User: What surface does this 94-residue minibinder cover on its target, a DUF4890 domain-containing protein from Chitinophagaceae?

Target: MKKLILLFVLFSIGTTTNAQDFKAMQRSQEKTIKTAYKKKKVTEVEYEKLMREQEVIKQTIEKYEADKNLDPHEKNVIQDKLDRAERRLKRYKTNSERY

Starting binder: SELRRLFRRLRRARRRGASKSEIIDILDEIYDRAQEEYEMRRKKGNFPNQPKTERLLREFSRLIDRFEEADESEAEALLDEMERIAEELIRLLQ

Advisor: It covers a helical face rich in lysine and arginine, mainly using its second helix. All structures and binding outcomes here are computational estimates, and none has been measured. Each trial mutates the running best, initially the starting binder.

User: How does E54K affect recognition of the target?

Advisor: Predicted recognition suffers greatly. Binder E54, on helix 3, only grazes target H73, and the variant has no reliable placement. That contact explains little, though the positive target face may repel an added lysine.

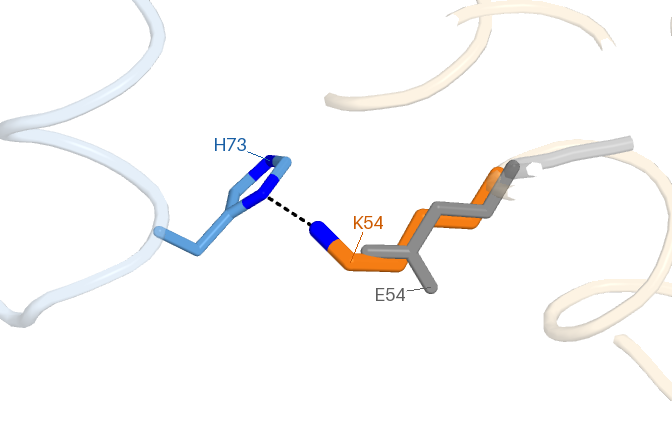
E54K beside target H73, with the old side chain gray, the new one orange and target residues blue. These views use one predicted model apiece and draw its polar contacts as dashes; the text goes by what most predictions agree on, which may be fewer bonds.

User: Is E39T deleterious to binding?

Advisor: No, it is predicted to be neutral. On helix 2, threonine keeps glutamate's packing against target Y64 and H73 and its hydrogen bond to H73.

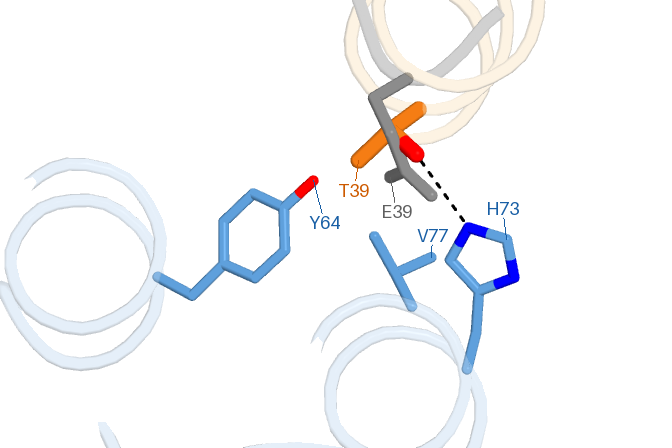
E39T with target Y64, H73 and V77.

User: How does I64L compare with the running best in affinity?

Advisor: It matches it closely in the predictions. Either side chain on helix 3 merely brushes target R84.

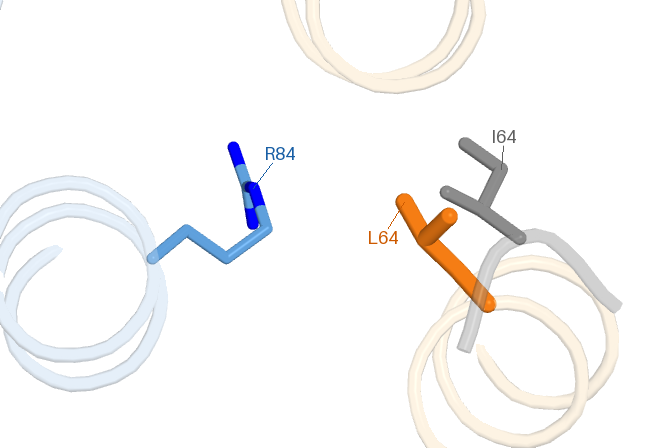
I64L with target R84.

User: After E54M, does the binder attach better?

Advisor: No, it is expected to attach about as before. Methionine loses the faint contact with target H73. The acid thus seems dispensable, suggesting that lysine's charge causes the earlier setback.

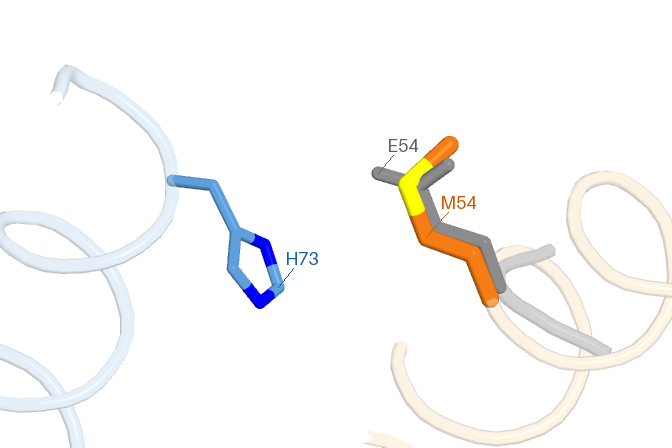
E54M with target H73.

User: True or false: Y31Q would outperform the running best.

Advisor: False, it is predicted to underperform. Binder Y31, on helix 2, hydrogen-bonds to target D80 and lies against R84. With glutamine, no dependable binding arrangement emerges, perhaps because it lacks the ring's broad packing surface.

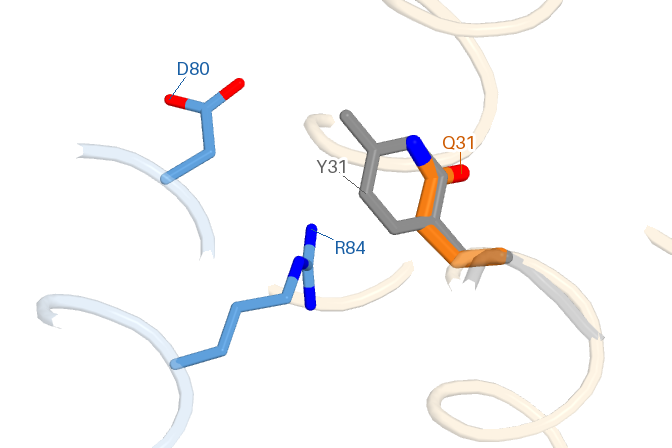
Y31Q laid onto the earlier design's pose, with target D80 and R84.

User: What does Y38T do to recognition?

Advisor: Predicted recognition looks essentially the same. This helix 2 position stops packing against target H73, but binder D32 gains a salt bridge to target R84, and binder Q35 a hydrogen bond to target D80, possibly compensating.

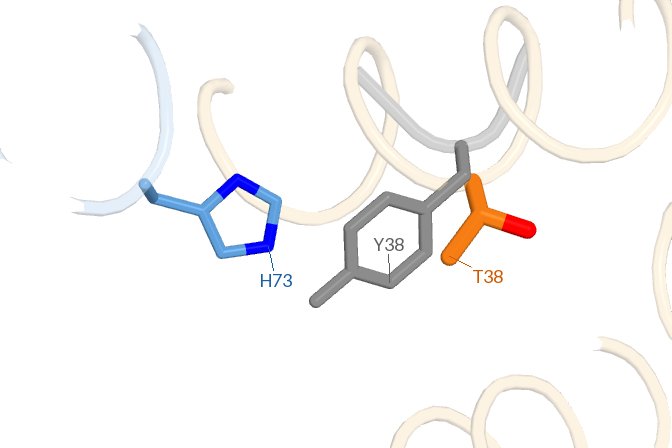
Y38T with target H73.

User: Is E29D deleterious?

Advisor: No, it is predicted to be advantageous. Binder E29, on helix 2, has no lasting contact, whereas aspartate forms salt bridges with target K49 and R88. The shorter side chain apparently places its charge better, although binder S21 loses a hydrogen bond to target R91. E29D is the first mutation carried forward.

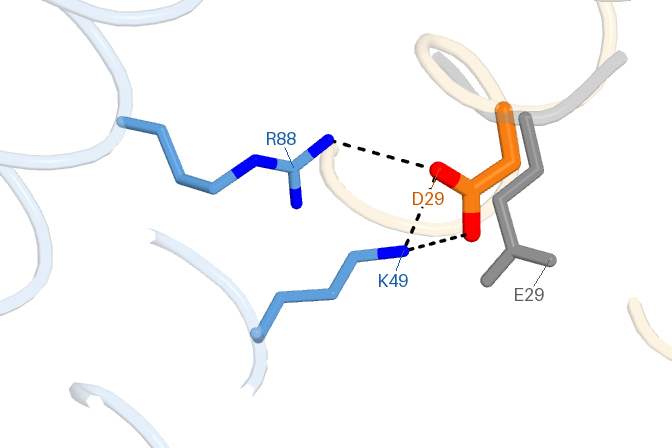
E29D with target K49 and R88.

User: How does D32N compare with the running best?

Advisor: Its computed affinity is about equal, so it is not kept. Binder D32, on helix 2, sits near the like charge of target E53. Asparagine removes that repulsion but only skims target K81.

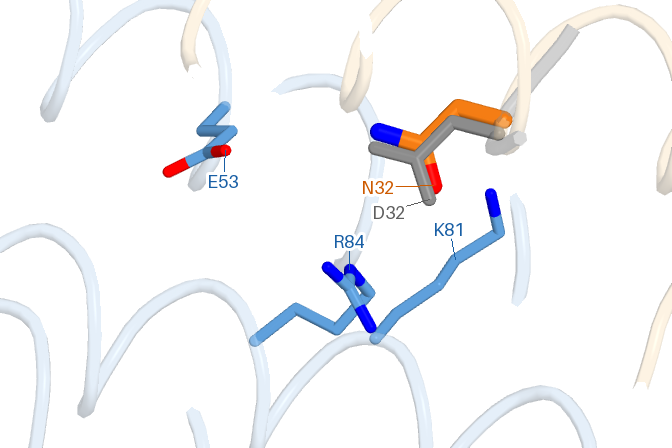
D32N with target E53, K81 and R84.

User: Does the binder attach better after I24L and R42W together?

Advisor: Yes, far better in the predictions, and both helix 2 mutations are kept. Binder position 24 rests against target R91 either way. Binder R42 pairs with target D71 and touches H73, while tryptophan packs against target Y64, H73 and E74. That broader cover may help, but neighbouring polar contacts also rearrange, and neither mutation is tested alone.

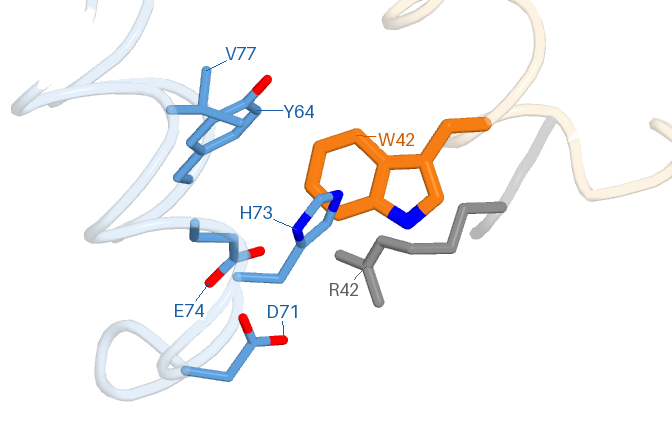
R42W with target Y64, D71, H73, E74 and V77.

User: True or false: Y31F with D65L would outperform the running best.

Advisor: False, it is predicted to underperform badly. Phenylalanine still lies against target R84 but lacks the hydroxyl that bonds to D80. On helix 3, leucine replaces a salt bridge to target R87 with packing. Either lost polar contact could matter.

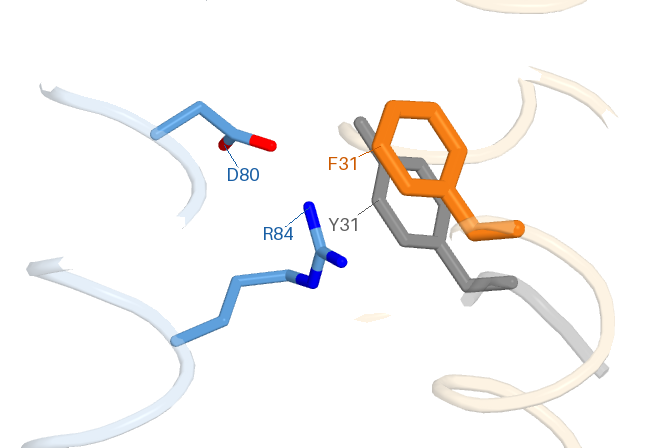
Y31F with target D80 and R84.

User: How does D32W affect recognition?

Advisor: Predicted recognition improves, and D32W is kept. In the running best, aspartate bridges to target R84 and R88 but sits near E53. Tryptophan hydrogen-bonds to target E53 and packs against it, V56, I57, K81, R84 and A85. The binder shifts, and its Y31 loses the bond to target D80. Since asparagine is neutral in an earlier design, filling this partly hydrophobic patch probably matters more than removing the charge.

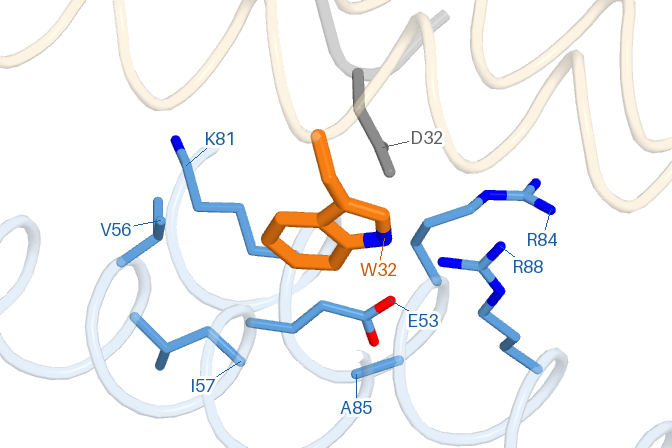
D32W with target E53, V56, I57, K81, R84, A85 and R88.

User: Is E39L with Q50E deleterious?

Advisor: No, the pair is computed to be advantageous, and both are kept. Binder position 39 trades a hydrogen bond to target T60 and a salt bridge to K63 for hydrophobic contact with V56. Binder position 50, on helix 3 and previously without a steady partner, takes over the bridge to target K63. The two may complement each other, but their shares are unknown.

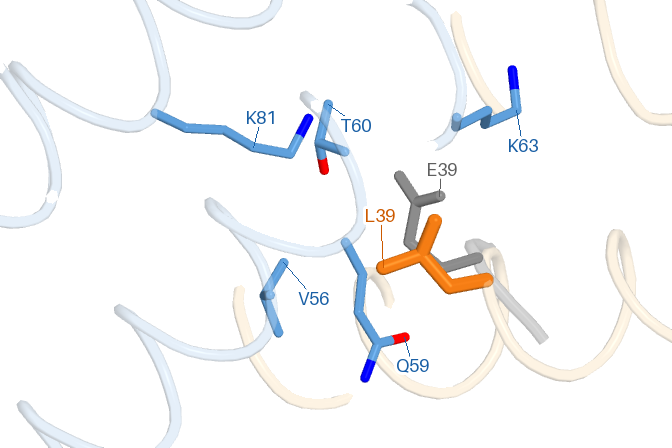
E39L with target V56, Q59, T60, K63 and K81.

User: How does R33H compare in affinity?

Advisor: It closely matches the running best in the predictions and is not kept. Histidine on helix 2 removes a like-charge encounter with target R52 but scarcely touches that residue.

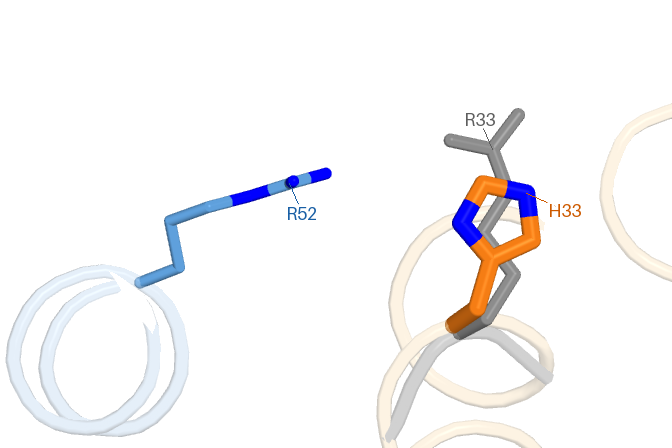
R33H with target R52.

User: Does the binder attach better after E54D?

Advisor: No, modelled attachment is about as before. Binder E54 now hydrogen-bonds to target H73, and aspartate preserves both bond and charge. Glutamate stays.

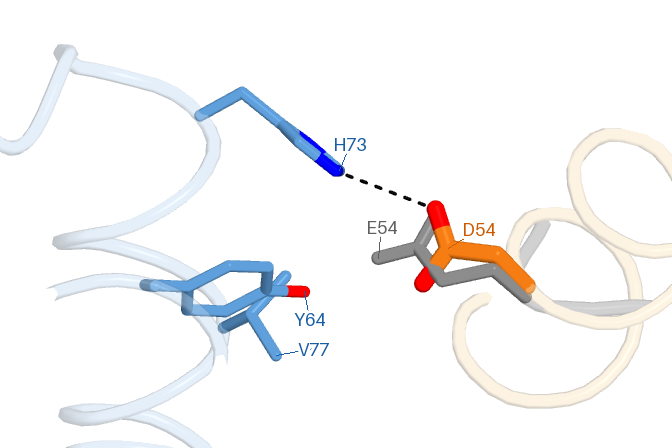
E54D with target Y64, H73 and V77.

User: True or false: D28E with W32L would outperform the running best.

Advisor: False, the two designs are expected to tie, so neither mutation is kept. Glutamate on helix 2 retains bridges to target R84 and R91, loses the one to R88 and approaches the like charge of E53. Leucine leaves most of tryptophan's patch and lies against target K49, R52 and E53. New contacts, including binder Q35 against target V56, may offset the losses.

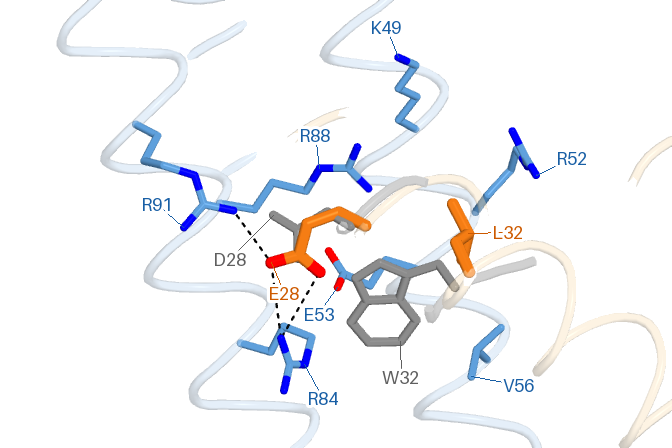
W32L and D28E with target K49, R52, E53, V56, R84, R88 and R91.

User: What do D25L and D29K together do to recognition?

Advisor: Predicted recognition suffers greatly. Both helix 2 aspartates bridge to target K49 and R88, and binder D25 also hydrogen-bonds to target Y92. Neither replacement holds a steady contact, and the binder shifts. Removing two acids and adding a positive charge beside this basic cluster probably explains the loss, though neither mutation is isolated.

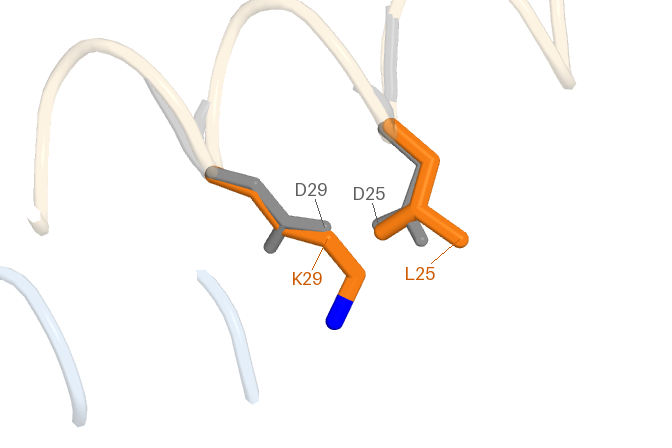
D25L and D29K, with the old binder laid onto the new pose.

User: Which design is best overall?

Advisor: The one carrying I24L, E29D, D32W, E39L, R42W and Q50E, which is predicted to bind far better than the start.

Final binder: SELRRLFRRLRRARRRGASKSEILDILDDIYWRAQEEYLMRWKKGNFPNEPKTERLLREFSRLIDRFEEADESEAEALLDEMERIAEELIRLLQ

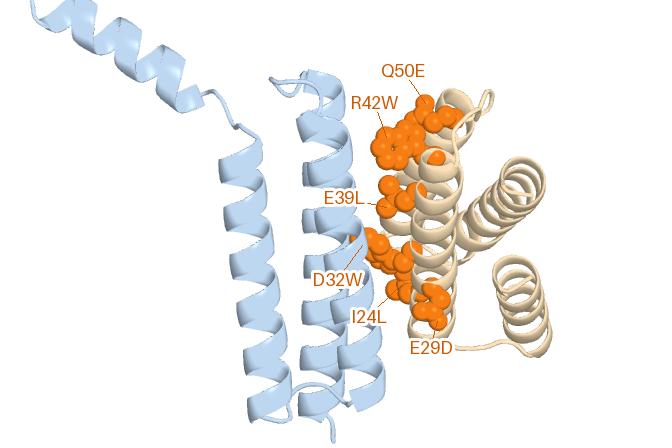
The final complex, with the target pale blue, the binder pale orange and side chains that differ from the start as orange spheres.

User: What does this target want from a binder?

Advisor: The predictions favor acids at binder positions 25, 28 and 29, facing target K49, R84, R88 and R91, with aspartate preferred over glutamate at 29. Binder E50, D65 and E68 extend the charge pairing from helix 3.

They also favor packing along helix 2. In the final pose, binder W32 covers the patch around target V56, I57 and A85, while binder L24, L39 and W42 meet target R91, V56 and K63 respectively. Those last three come only from paired mutations, and leucine at 32 is tolerated alongside D28E.

The predictions argue against lysine at binder position 54, glutamine in place of Y31, combining Y31F with D65L, and stripping the acids from positions 25 and 29. Merely removing a like charge, as at binder 32 or 33, brings no clear predicted gain.